User: How can a small helical binder cover a surface where hydrophobic side chains lie among glutamates and lysines, without leaving those charges poorly paired? The target is a CpXC domain-containing protein from the PVC group, possibly a single domain of it, and the minibinder has 68 residues.

Target: MSAQKTYPIRCPQCGHKQNVELYDSINVAQQPELKKALFENRLNRVECSDCEASFRIDKPLLYHDSDRNILIHWMPDTGVTRDEILDEFDKAMEELRNALPEGMEQPRVRLVFDRVELVELIFMMEAGMDERVVEYIKYTVHSQNMSRLPPEKKQLLLNVQDSTSDELLFAVQDVETLDLEEVLRYSREAYRNVCKMYKDGPEEFEELFPGPYINARSTLLEEGREDAESEEGDDEL

Starting binder: EDELDRELRRQAIDNFYLYLIEYFAENGHEDVVARLMEAIFDRNGNSPDGRELRREMLKIVRRYRADR

The two are predicted to dock like this:
Amino acid sequence: MSAQKTYPIRCPQCGHKQNVELYDSINVAQQPELKKALFENRLNRVECSDCEASFRIDKPLLYHDSDRNILIHWMPDTGVTRDEILDEFDKAMEELRNALPEGMEQPRVRLVFDRVELVELIFMMEAGMDERVVEYIKYTVHSQNMSRLPPEKKQLLLNVQDSTSDELLFAVQDVETLDLEEVLRYSREAYRNVCKMYKDGPEEFEELFPGPYINARSTLLEEGREDAESEEGDDEL
Amino acid sequence: EDELDRELRRQAIDNFYLYLIEYFAENGHEDVVARLMEAIFDRNGNSPDGRELRREMLKIVRRYRADR
């Protein structure tokens, strides 16, 4: 079910106030035009009635695909509340698990913090790819190339649409400038081998990516913070 | 600013709960709906926000009961 509410907003250019209808949730199986609007960056975009400035309202959005049983929360990240958001969704996922009889099918619930993560995840899921496997690949690629691909400065984005039957294409993006710098090629055969690794031994993958937020760069940044804290607090023996 | 961010965050969590209730109600899992509502009501208490969420959940449940 798609849902809208009326929000008072202030134009960032001229300060004019207007009431606009914005989407809180979209069901793209029922209204596929909203998926197109999202991908074309037209969803929740406002034109000021006074100065005609165009701007997107960054507010939480629930992306629902009822045909694929997918539920993605897009929670725009303010930088200071991410840990609180993660804690709230962990708690909600625990309540969901506790309410379900064993073996009952549940929606595939995920959390993302920005638009590029949302779009990447949608393409991944629609292509039948496993996001834990893809993020594990990003994790290993970063780890093996830390000087060239430091997670503090670079992120890897899977370009599902341009990937072929033989290769996955990962765009390298500078996180400060948002420039796309290069494309890394990754064998589809290697992807399938990592899928087998996950199937045969899921514990490492689930420890790295417990969900609902599954993101290699975030995991690596957290590990780096923990390592730095250990080194600062490490007394000599 | 921090107040607005807290309100948007709470609204997003509430929307997640409302979607879960609707998902299981639509799929005929009344026992899951009841257990989820009980857990959510216990955690949110009788604050004005908790009462509003409870009211919205009950609207959803009544809609799907009326369709049976």

Expert: The binder lays its first helix across target residues including Met75, Phe89 and Leu96, while its second helix meets Glu95 and Ala99. All structures and outcomes here are computed predictions, with no binding measured. Each mutant is built on and compared with the working design, the best binder so far.

User: What does N44R do?

Expert: Binder Asn44, in the second helix, has no stable contact with the target. Computed binding goes up, and N44R is kept. Arg44 finds no lasting partner either, although binder Leu36 now meets target Glu95. The contacts offer no clear explanation.

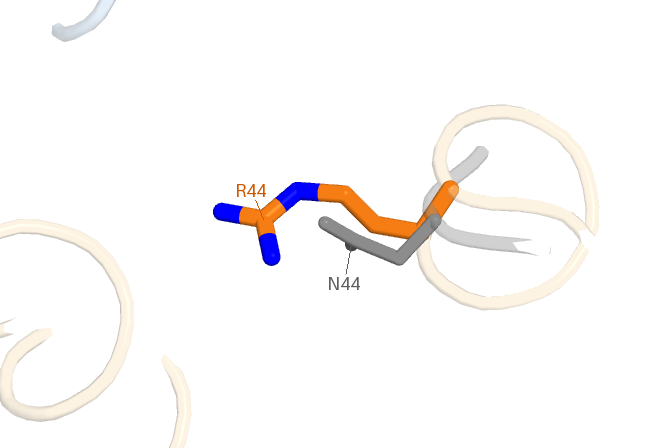
N44R is shown with the old side chain gray and the new one orange, and no target residue (blue in other close-ups) is near enough to draw. In every panel, a dashed line is a polar contact in that particular model; the text follows the consensus of the predictions, so the two can differ.

User: What about R9V/I13F?

Expert: In the first helix, binder Arg9 touches target Val80 and forms a salt bridge with Glu84, while binder Ile13 rests against target Glu88 and Phe89. The pair is predicted to strengthen binding and joins the working design. Val9 retains Val80, Phe13 additionally reaches target Met75, and binder Arg6 takes over the Glu84 bridge. The aromatic ring may fill the hydrophobic surface better, but neither substitution can be credited alone.

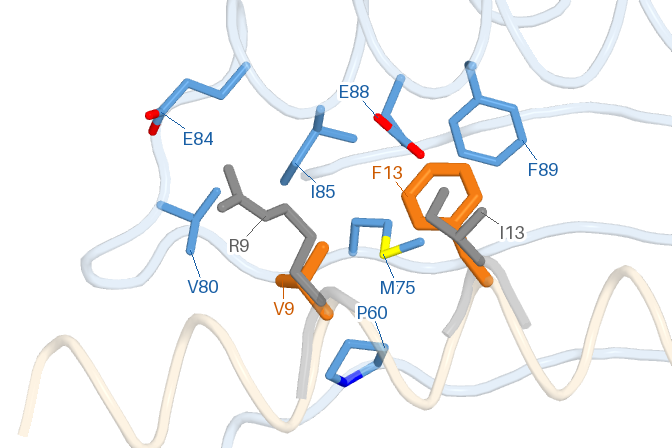
R9V/I13F is shown with target residues including Met75, Val80, Glu84 and Phe89.

User: How does R6N fare?

Expert: Binder Arg6, early in the first helix, lies against target Val80 and pairs with Glu84. This mutant scores below the working design. Asn6 only grazes Val80, and losing the salt bridge is the likely cost.

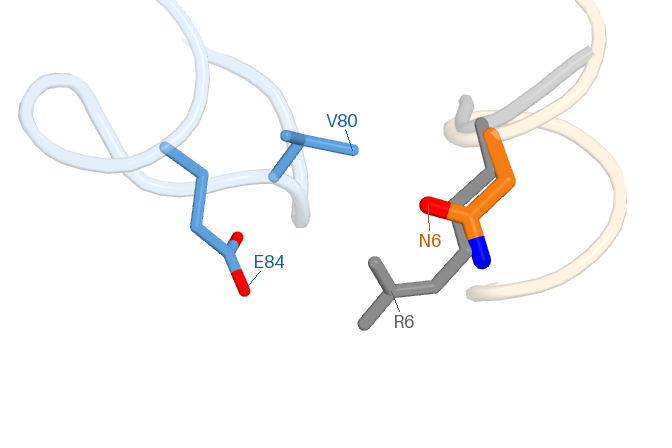
R6N is shown beside target Val80 and Glu84.

User: What happens with L8P?

Expert: Binder Leu8, in the first helix, contacts target Tyr7 and Lys59. Computed binding goes down sharply. Pro8 touches target Pro60, but hydrogen bonds from binder Asp5 to target Gly79 and from binder Gln11 to target Tyr7 disappear. Proline lacks a backbone amide hydrogen and probably distorts the helix.

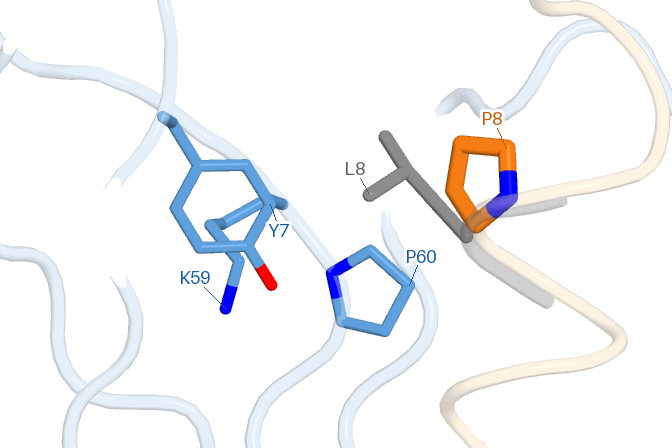
L8P is shown with target Tyr7, Lys59 and Pro60.

User: And R6I?

Expert: Binder Arg6 still has its contacts with target Val80 and Glu84. The substitution is expected to reduce affinity. Ile6 hardly reaches Val80, though binder Gln11 gains a hydrogen bond to target Lys5. Polar and hydrophobic replacements both forfeit the bridge, suggesting that arginine's charge and reach matter.

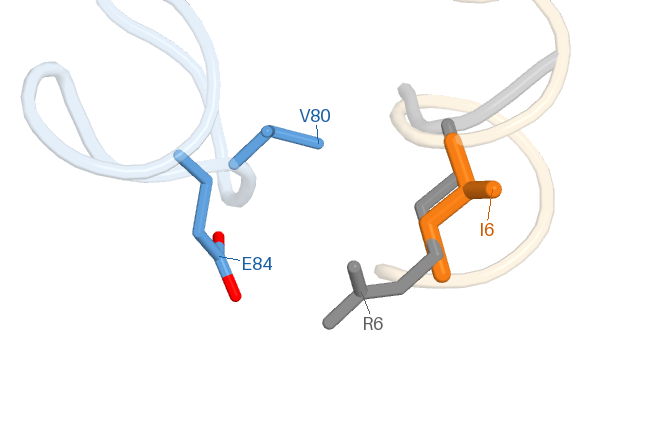
R6I appears next to target Val80 and Glu84.

User: What does V32A change?

Expert: Binder Val32, in the second helix, nestles against target Ala99, Leu100 and Met104. Predicted binding is reduced. Ala32 touches target Pro101 instead, and its lone methyl group probably leaves this hydrophobic patch underfilled.

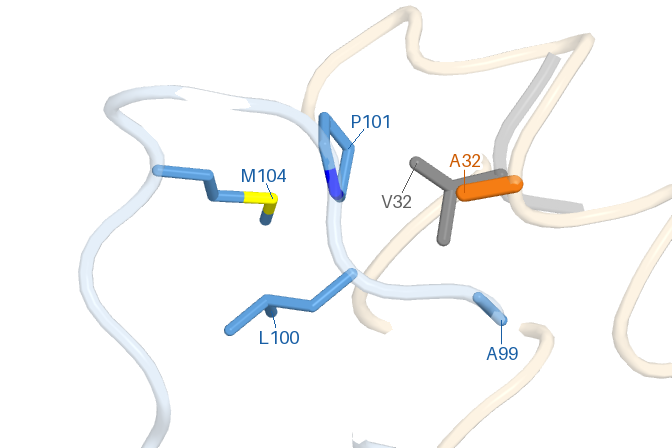
V32A is shown among target Ala99, Leu100, Pro101 and Met104.

User: How about A39E?

Expert: Binder Ala39, in the second helix, sits against target Glu95. The mutant scores above the working design and replaces it. Glu39 keeps that contact and hydrogen-bonds to target Asn98, while binder Phe13 gains target Ala92. Reaching a polar partner plausibly outweighs the cost of placing two acids together.

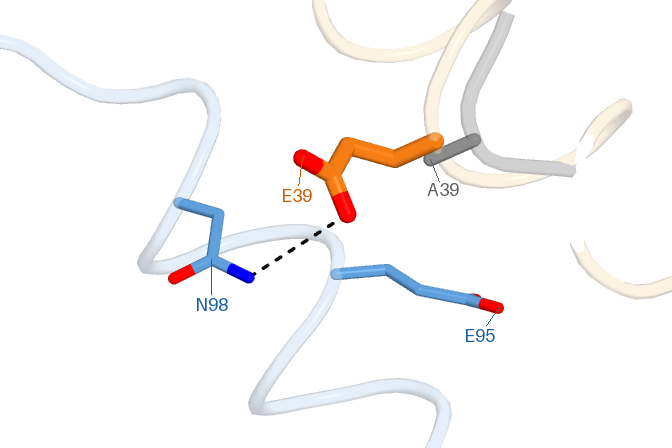
A39E is shown with target Glu95 and Asn98.

User: What follows from N15D?

Expert: Binder Asn15, in the first helix, just brushes target Asp24 and Leu62. Predicted binding is essentially unchanged, so Asn15 stays. Asp15 puts a negative charge near Asp24, and binder Gln11 gains a hydrogen bond to target Lys5. The position may be too loosely engaged for repulsion to matter much.

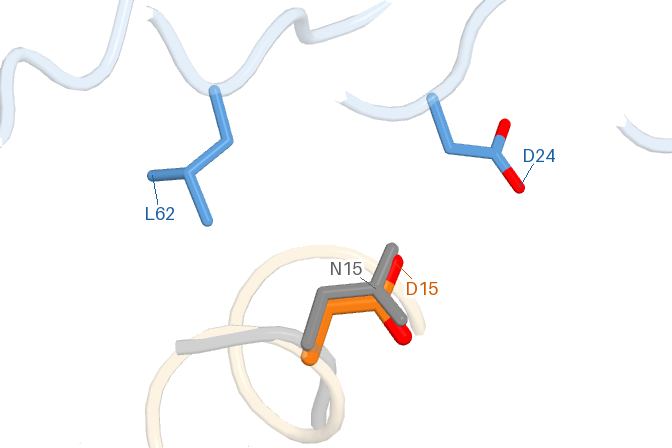
N15D is shown near target Asp24 and Leu62.

User: And F16L?

Expert: Binder Phe16, in the first helix, is surrounded by target Leu71, His73, Phe89, Ala92, Met93 and Val109. The mutant scores about level with the working design and is not adopted. Leu16 retains only Phe89. Its hydrophobicity may suffice, but the contacts do not explain why so much lost packing costs so little.

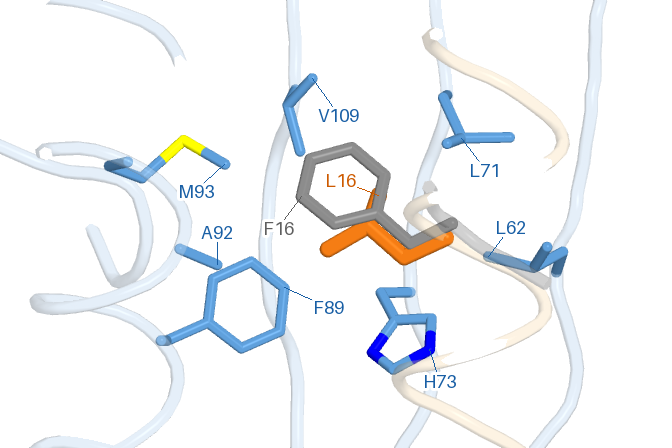
F16L is shown with target residues including Leu71, His73, Phe89 and Met93.

User: What does Q11E do?

Expert: Binder Gln11, in the first helix, hydrogen-bonds to target Tyr7. Computed binding holds about steady, and Gln11 remains. Glu11 makes only glancing contact with target Lys5 and Tyr7, so the hydrogen bond seems to contribute little.

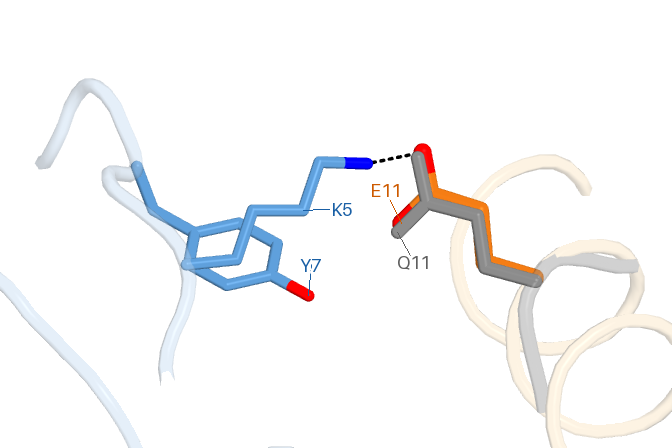
Q11E is shown beside target Lys5 and Tyr7.

User: How does D5E/R43D fare?

Expert: Binder Asp5, in the first helix, touches target Thr78 and hydrogen-bonds to the Gly79 backbone. Binder Arg43, in the second, forms salt bridges with target Glu88 and Glu95 while lying against Lys91. Together the substitutions are predicted to weaken binding. Glu5 keeps the hydrogen bond, whereas Asp43 trades both bridges for one with Lys91 and sits near the like-charged Glu95. That exchange is a plausible cause, though it is not isolated.

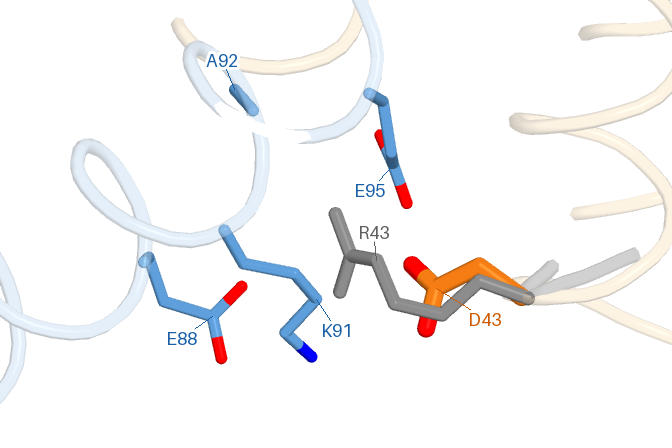
The R43D substitution is shown with target Glu88, Lys91, Ala92 and Glu95.

User: What about N15D/F16L together?

Expert: Binder Asn15 skims target Asp24 and Leu62, and binder Phe16 occupies the patch around target Phe89. Predicted binding is about the same, leaving the working design as it is. Asp15 again approaches Asp24, Leu16 keeps only Phe89, and binder Ala12 gains a backbone hydrogen bond to target His73. The tolerance seen for each substitution appears to extend to the pair.

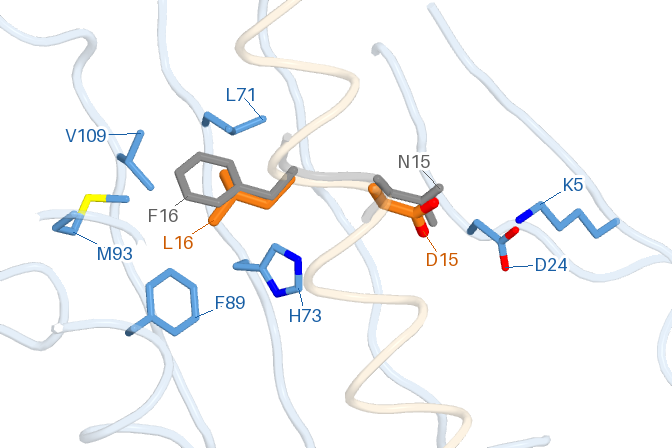
N15D/F16L is shown with target residues including Asp24, His73 and Phe89.

User: And N46S?

Expert: Binder Asn46 lies in a loop with no persistent target contact. Computed binding hardly moves, and Asn46 stays. Ser46 is equally unengaged, which probably explains the result.

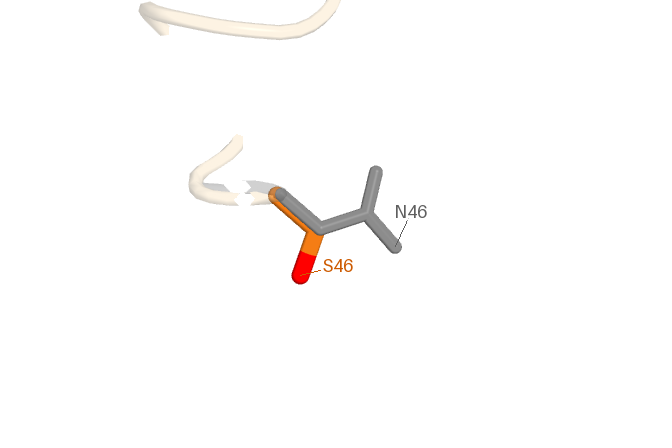
N46S is shown with no target residue close enough to draw.

User: What happens with A12V?

Expert: Binder Ala12, in the first helix, rests on target Pro60 and Met75. Expected affinity is roughly unchanged, so alanine is retained. Val12 adds target Leu61, Leu62 and His73, but binder Arg6, Gln11 and Phe16 lose contacts with target Val80, Tyr7 and Ala92, respectively. The gains and losses may cancel.

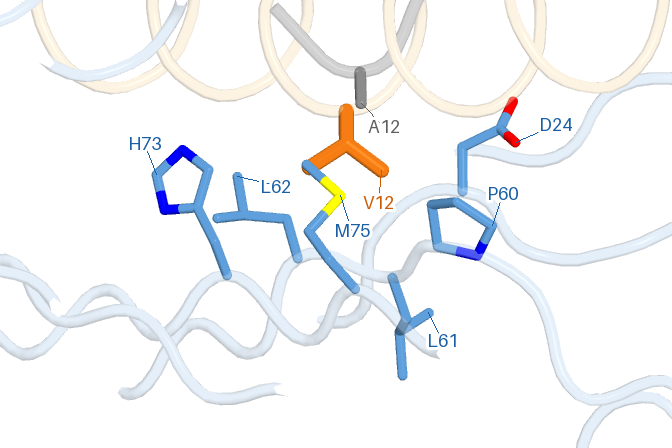
A12V is shown with target residues including Pro60, Leu62, His73 and Met75.

User: How about D5G?

Expert: Binder Asp5 contacts the target loop at Thr78 and Gly79, hydrogen-bonding to its backbone. The mutant scores on a par with the working design and is not carried forward. Gly5 only brushes target Thr78 and Val80, suggesting that this hydrogen bond is dispensable.

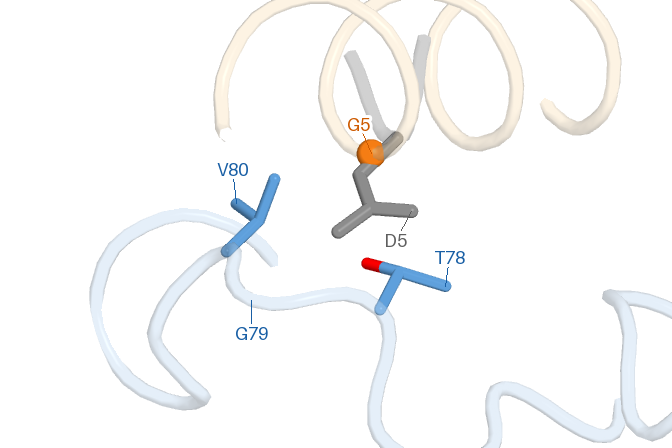
D5G is shown beside target Thr78, Gly79 and Val80.

User: What does Y17D do?

Expert: Binder Tyr17, in the first helix, lies against target Ala92 and Glu95 and hydrogen-bonds to the latter. Predicted binding is greatly reduced. Asp17 loses those interactions and brings a negative charge near Glu95, while binder Arg43 loses its bridge to target Glu88. Lost packing and repulsion probably compound each other.

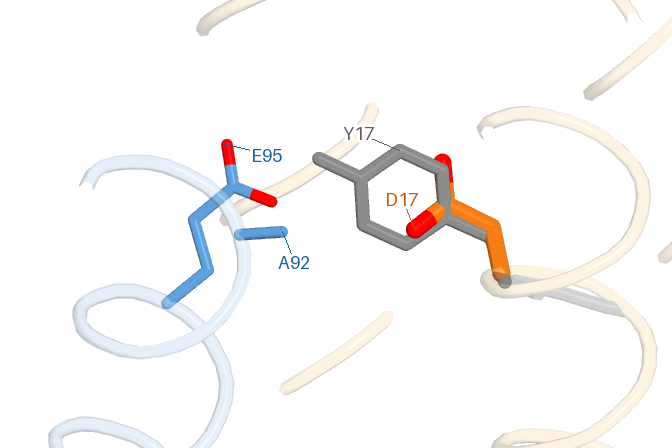
Y17D is shown with target Ala92 and Glu95.

User: Which design comes out best?

Expert: The binder carrying R9V/I13F/A39E/N44R scores far above the start, and its interface is confidently predicted.

Final binder: EDELDRELVRQAFDNFYLYLIEYFAENGHEDVVARLMEEIFDRRGNSPDGRELRREMLKIVRRYRADR

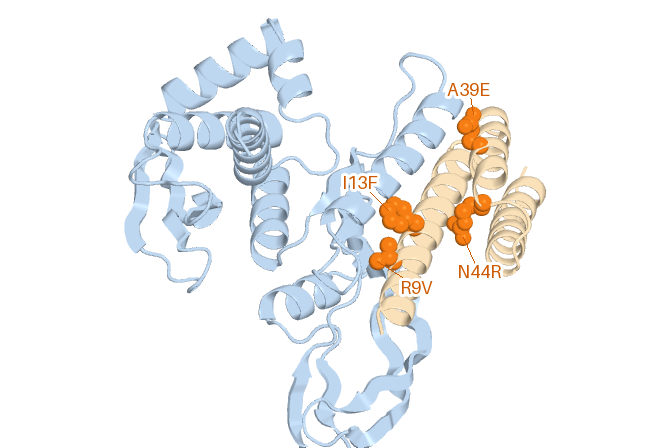
The final complex is shown with the target pale blue, the binder pale orange and the side chains that differ from the start as orange spheres.

User: What does this target want from a binder?

Expert: The predictions favor a hydrophobic face bordered by partners for the target's polar groups. On the binder's first helix, that means a long cation, Arg6, for target Glu84, and an aromatic hydrogen-bond donor, Tyr17, for target Glu95. Binder Val9 and Phe13 are favored as a pair, covering target Val80, Met75 and Phe89.

On the second helix, the predictions favor valine's bulk at position 32 and a glutamate at 39 that reaches target Asn98. Binder Arg43 probably helps by pairing with target Glu88 and Glu95, while binder Arg44 is favored for no evident reason. Binder positions 5, 11, 12, 15, 16 and 46 tolerate the single substitutions tried, so a residue's many contacts need not make it essential.

The predictions argue against proline at binder position 8, giving up the charge at 6, shrinking 32 and, less certainly, reversing the charge at 43. Acids near target Glu95 depend on placement: glutamate is favored at 39, where it finds a hydrogen-bond partner, but aspartate in place of Tyr17 is strongly disfavored.